# Fitting a minibinder to a winged helix-turn-helix protein

An arginine juts from a loop of the target, a winged helix-turn-helix domain-containing protein from Pantoea sp. LMR881. Nearby, a helix presents a tyrosine and further arginines, and a 94-residue minibinder lays its second and third helices across this surface.

Target sequence: MDEVTSTHHCYRLNDLIEFCPFNKTLRSLVNAEAHTTLTAPAALCLKLLLEKHSEVVLQKEFYPYVWGKEGERTTTNTLYQNISLVRRGLSYIENDFGNVVQTIPRQGFKLDDALKVELIPGLELHTQLTVKNVINSQKNASLPLNFFFLKRRCL

Starting binder: NNNAIFAALAAGMSAEQRAARKQQLEQEFSFLRKEHERLEKELEAAEASGASPERLQRIDELTSEVEYLTDQVDNQLMILEREDREDEARDRLQ

The loop arginine is the target's Arg106, and its helix carries Tyr80, Arg87 and Arg88. All structures and outcomes here are model predictions, so experiments could tell a different story. Each trial mutates the parent, meaning the best design so far. Mutated residues belong to the binder, and the residues they touch belong to the target.

1. The mutation p.Arg33Tyr replaces a helix 2 arginine that rests against Asn77 and Tyr80. As I read the prediction, it is a loss for binding. Tyrosine keeps both partners and hydrogen bonds to the Tyr80 backbone, but helix 3 gives up some packing on target Arg106 and Thr103, which may outweigh that.

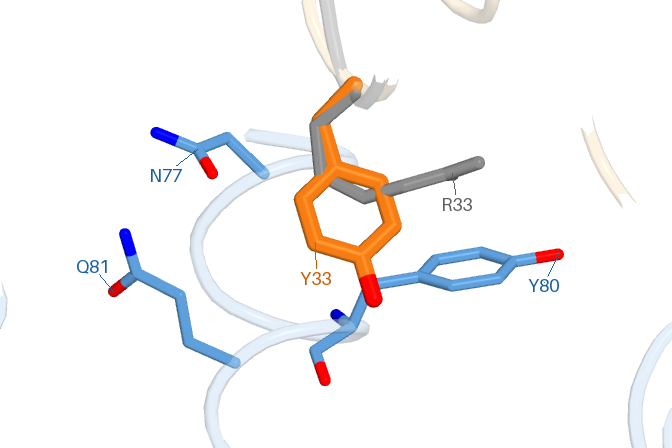
Binder p.Arg33Tyr beside target Asn77, Tyr80 and Gln81, with the old side chain gray, the new one orange and target residues blue. These views use one predicted model apiece and draw its polar contacts as dashes; only those that persist from model to model count as bonds in the text.

2. On helix 3, p.Met78Tyr changes a methionine lying against Arg87 and Ser91. The modelled complex is likely looser than with the parent. The ring hydrogen bonds to Asp96, yet binder Phe29, Asp74 and Leu77 all lose packing, so its bulk probably unsettles the surrounding interface.

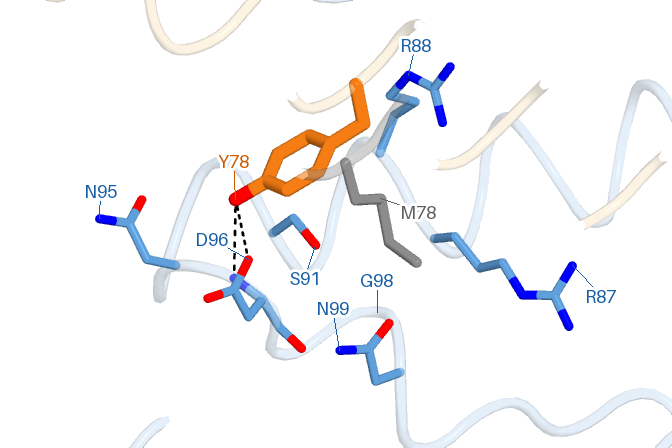
Binder p.Met78Tyr among target Arg87, Arg88, Ser91 and Asp96.

3. With p.Asp74Met, helix 3 trades an aspartate that hydrogen bonds to Ser84 and forms salt bridges with Arg87 and Arg88. Computed verdict: gain, and this becomes the parent. Methionine settles against Tyr80, Ser84 and Arg87, suggesting that covering this patch with a flexible nonpolar chain is worth more than pairing its charges.

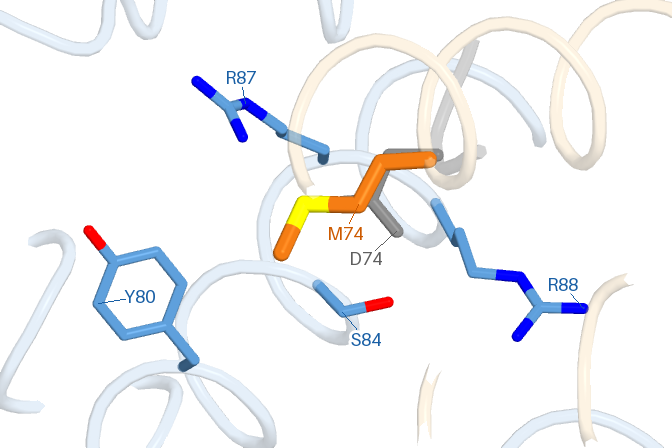
Binder p.Asp74Met with target Tyr80, Ser84, Arg87 and Arg88.

4. Together, p.Glu40Asp and p.Asp60Phe alter acids on helices 2 and 3 that both form salt bridges with Arg106. In the model, the binder appears to bind far less tightly. Phe60 still lies against the arginine, but the binder shifts and both bridges vanish, as does the one from its Glu67. Leaving Arg106 unpaired is a plausible cause, though neither mutation is tested alone.

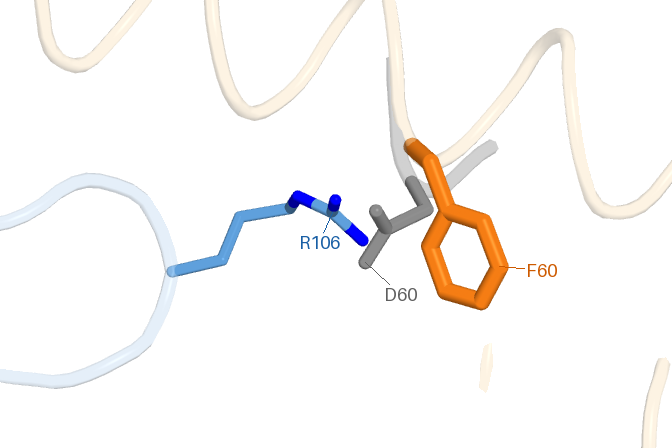
Binder p.Asp60Phe next to target Arg106.

5. The pair p.Phe29Tyr and p.Leu77Met changes a helix 2 ring that contacts Tyr80 and Gln81, and a helix 3 leucine that grazes Arg88 and Arg153. The way I see it, this is a large predicted loss. Both new side chains make only faint contact, and the binder moves, breaking salt bridges to target Arg88 and Arg106. That displacement may be the cost.

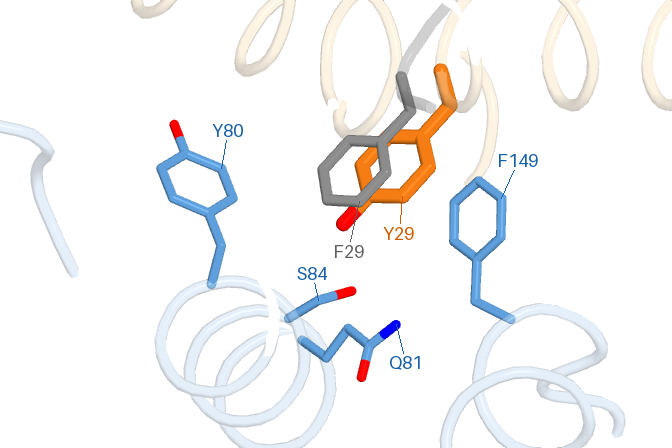
Binder p.Phe29Tyr near target Tyr80, Gln81 and Ser84.

6. Next, p.Leu77Ile and p.Met78Ile replace that same leucine and its neighbor, which now leans on Arg87 and Arg88. The complex is predicted to be tighter than with the parent, so both mutations carry forward. Ile77 sits more snugly on Arg88 and Ile78 keeps both arginines, although binder Glu40 loses its salt bridge. Compact branched chains may suit the arginines' hydrocarbon stems, but the credit belongs to the pair.

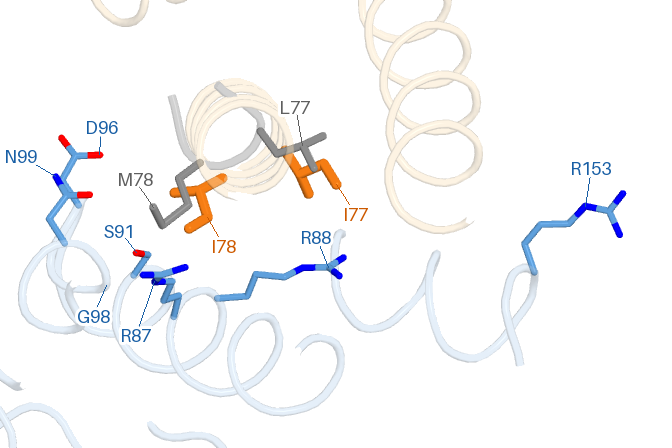
Binder p.Leu77Ile and p.Met78Ile around target Arg87, Arg88 and Ser91.

7. In p.Thr70Asp, an acid replaces a helix 3 threonine that touches Tyr80. Predicted verdict: heavy loss. Aspartate hardly reaches the ring, and binder Phe29 slips off target Tyr80 and Gln81. A short, charged side chain is probably a poor neighbor for this aromatic surface.

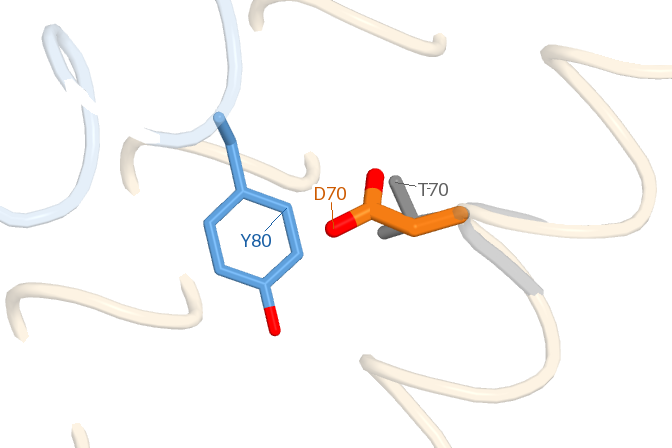
Binder p.Thr70Asp beside target Tyr80.

8. The mutation p.Asp71Trp removes a helix 3 aspartate that pairs with Arg87 and hydrogen bonds to Thr103. The binder is expected to hold the target far less tightly. It cannot be placed reliably, so new contacts are unknown, but a bulky indole presumably cannot stand in for a small polar anchor.

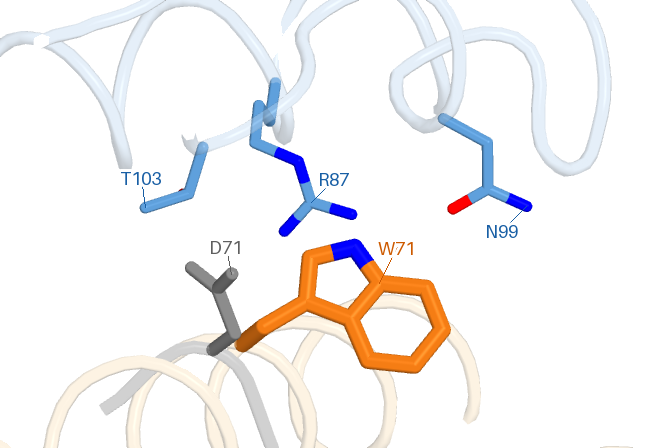
Binder p.Asp71Trp with target Arg87, Asn99 and Thr103.

9. With p.Thr70Gln, the threonine against Tyr80 becomes a glutamine. I read this as a predicted gain for binding, and it joins the parent. Glutamine keeps the ring contact, while hydrogen bonds appear from binder Arg33 to target Asn77 and from binder Glu67 to target Gln59. Longer than threonine and, unlike aspartate, neutral, it may let both helices seat better.

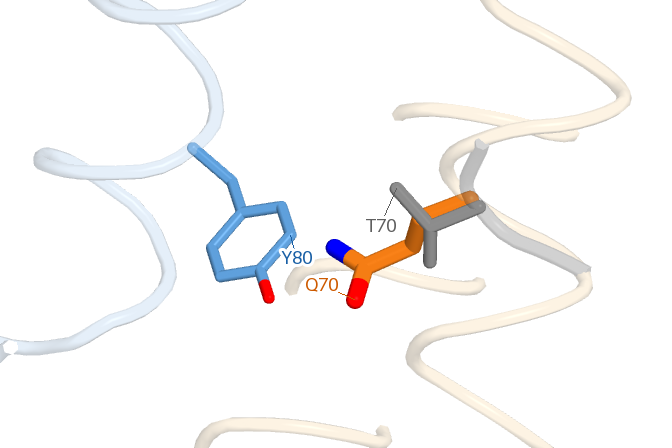
Binder p.Thr70Gln beside target Tyr80.

10. Farther along helix 3, p.Glu81Thr replaces a glutamate that forms a salt bridge with Arg88. The computed complex is likely much looser than with the parent. No dependable binding geometry emerges. Threonine has neither the charge nor the reach for that bridge, which probably explains the result.

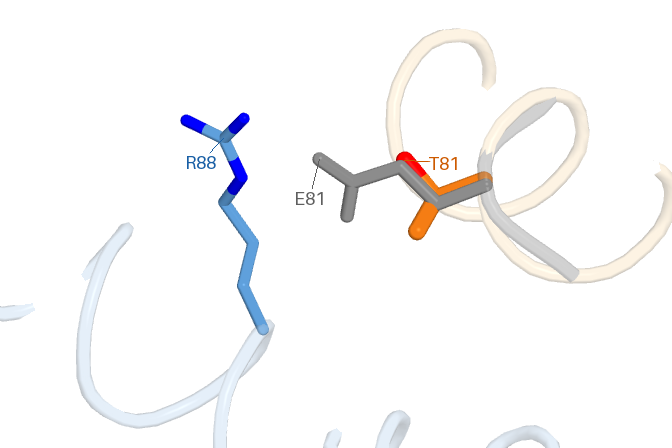
Binder p.Glu81Thr, overlaid on the parent's pose, near target Arg88.

11. On helix 2, p.Glu37Tyr swaps a glutamate that hydrogen bonds to Thr75 and also touches Asn77. Modelled verdict: large loss. Tyrosine still meets Thr75 but lacks the hydrogen bond and the Asn77 contact, suggesting that this polar edge prefers a flexible acceptor to a ring.

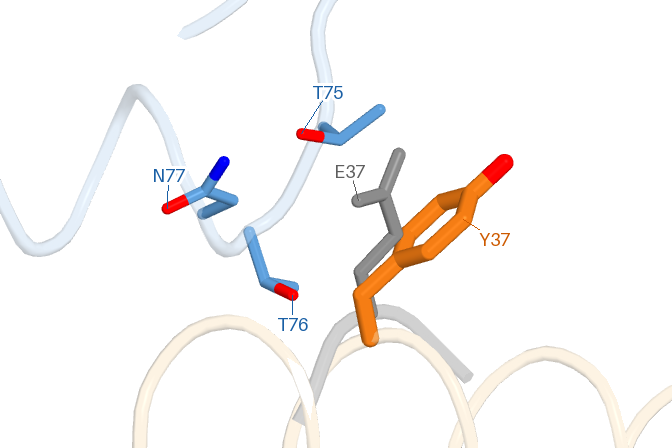
Binder p.Glu37Tyr by target Thr75, Thr76 and Asn77.

12. This trial combines p.Arg33Met and p.Met74Leu. The arginine hydrogen bonds to Asn77 and lies along Tyr80 and Gln81, while the methionine covers Ser84 and Arg87. In the prediction, the binder appears to grip much less tightly. Leu74 keeps those partners and adds Arg88, whereas Met33 loses the hydrogen bond and Tyr80, and binder Glu37 leaves target Thr75. That hints at position 33 without isolating it.

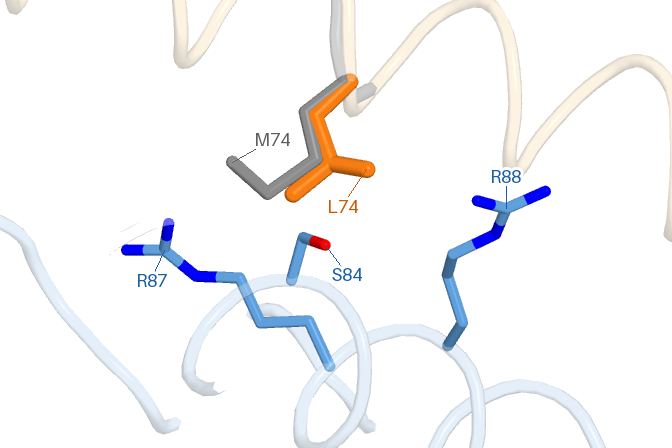
Binder p.Met74Leu with target Ser84, Arg87 and Arg88.

13. At the same positions, p.Arg33Glu reverses the charge beside Asn77, and p.Met74Phe puts a ring where methionine meets Ser84 and Arg87. To my eye, the prediction is a severe loss for binding. The binder's placement is too uncertain for contacts to explain it; the charge, the rigid ring or both could be responsible.

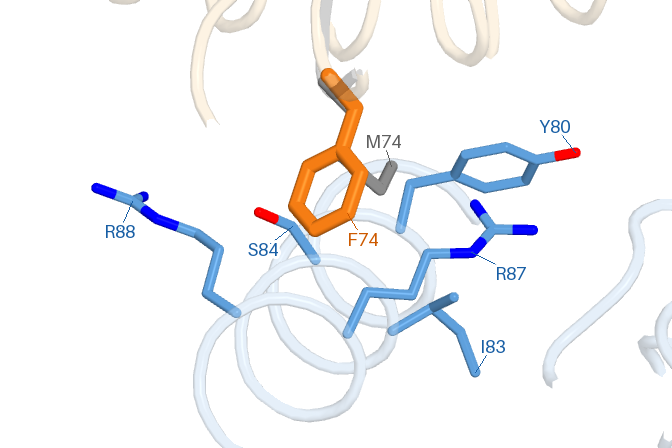
Binder p.Met74Phe, overlaid on the parent's pose, among target Tyr80, Ser84, Arg87 and Arg88.

14. The mutations p.Ile77Phe and p.Glu81Phe replace a nonpolar contact and a salt bridge, both with Arg88. The resulting complex is predicted to be far looser than with the parent, and its arrangement is uncertain. As in trial 10, removing the acid may be enough, though the rings could also crowd the arginine.

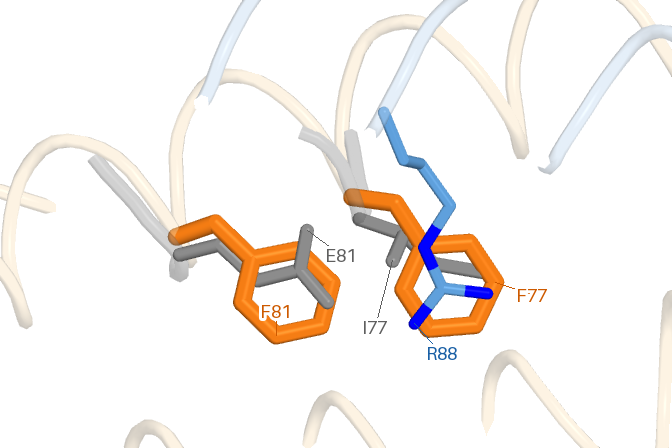
Binder p.Ile77Phe and p.Glu81Phe, overlaid on the parent's pose, near target Arg88.

15. Back on helix 2, p.Glu40Ile changes a glutamate that now rests on Thr76. Computed verdict: loss. Isoleucine only brushes the threonine, and binder Phe29 parts from target Tyr80. Aspartate also fell short here in trial 4, so reach may matter.

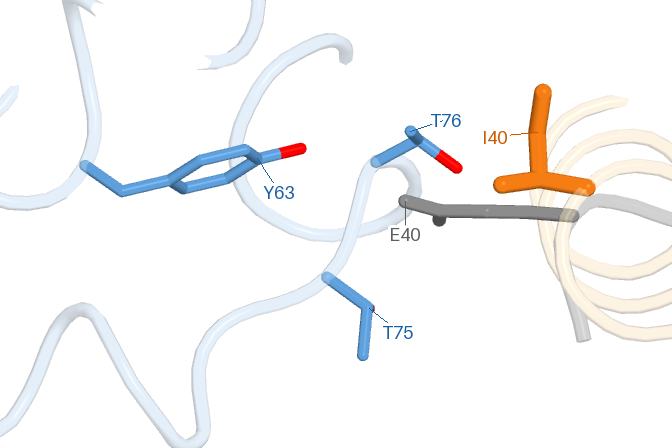
Binder p.Glu40Ile near target Tyr63, Thr75 and Thr76.

16. The mutation p.Arg33Tyr returns on the current parent, where the arginine hydrogen bonds to Asn77 and contacts Tyr80 and Gln81. The modelled binder appears to bind far less tightly, with no trustworthy placement. The penalty exceeds that in trial 1, perhaps because the arginine now does more at the interface.

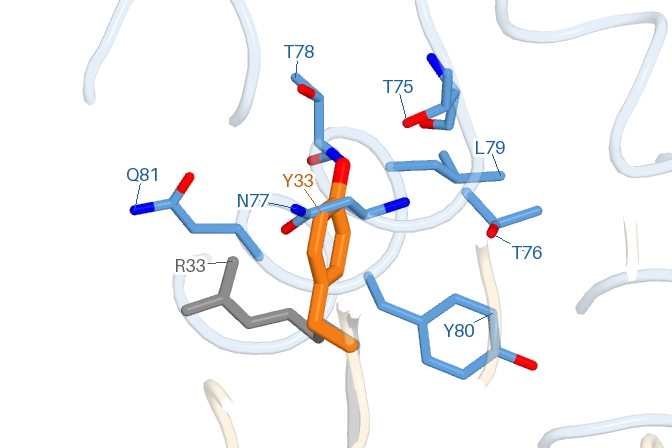
Binder p.Arg33Tyr, overlaid on the parent's pose, with target Asn77, Tyr80 and Gln81.

The best design comes from trial 9 and carries p.Thr70Gln, p.Asp74Met, p.Leu77Ile and p.Met78Ile. It is predicted to bind far better than the starting binder, with a confidently modelled interface.

Final binder: NNNAIFAALAAGMSAEQRAARKQQLEQEFSFLRKEHERLEKELEAAEASGASPERLQRIDELTSEVEYLQDQVMNQIIILEREDREDEARDRLQ

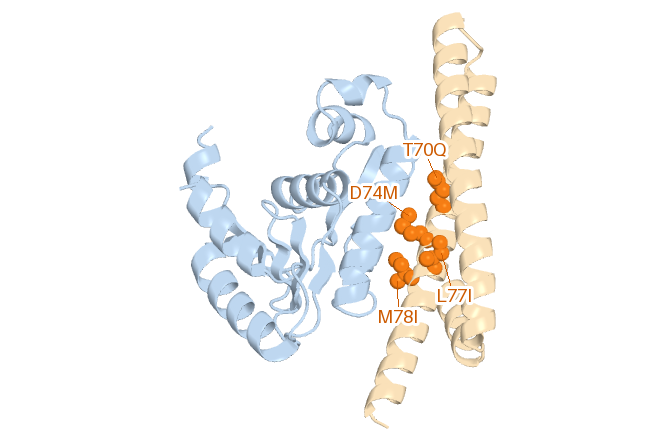
The final complex, with the target pale blue, the binder pale orange and side chains that differ from the start as orange spheres.

What does this target want? The predictions favor a nonpolar center bordered by acids. Binder Met74, Ile77 and Ile78 cover target Ser84, Arg87 and Arg88. Around them, binder Asp71 pairs with target Arg87, binder Glu26 and Glu81 with target Arg88, and binder Asp60 and Glu67 with target Arg106. Near target Tyr80, the predictions favor binder Phe29 and a long, neutral Gln70, while the binder's long polar Arg33, Glu37 and Glu40 reach the target stretch from Thr75 to Asn77.

They disfavor new aromatic rings at the positions tried, a short acid at binder position 70, and stripping the bordering acids. Position 74 is the exception, where giving up salt bridges for methionine's packing improves predicted binding.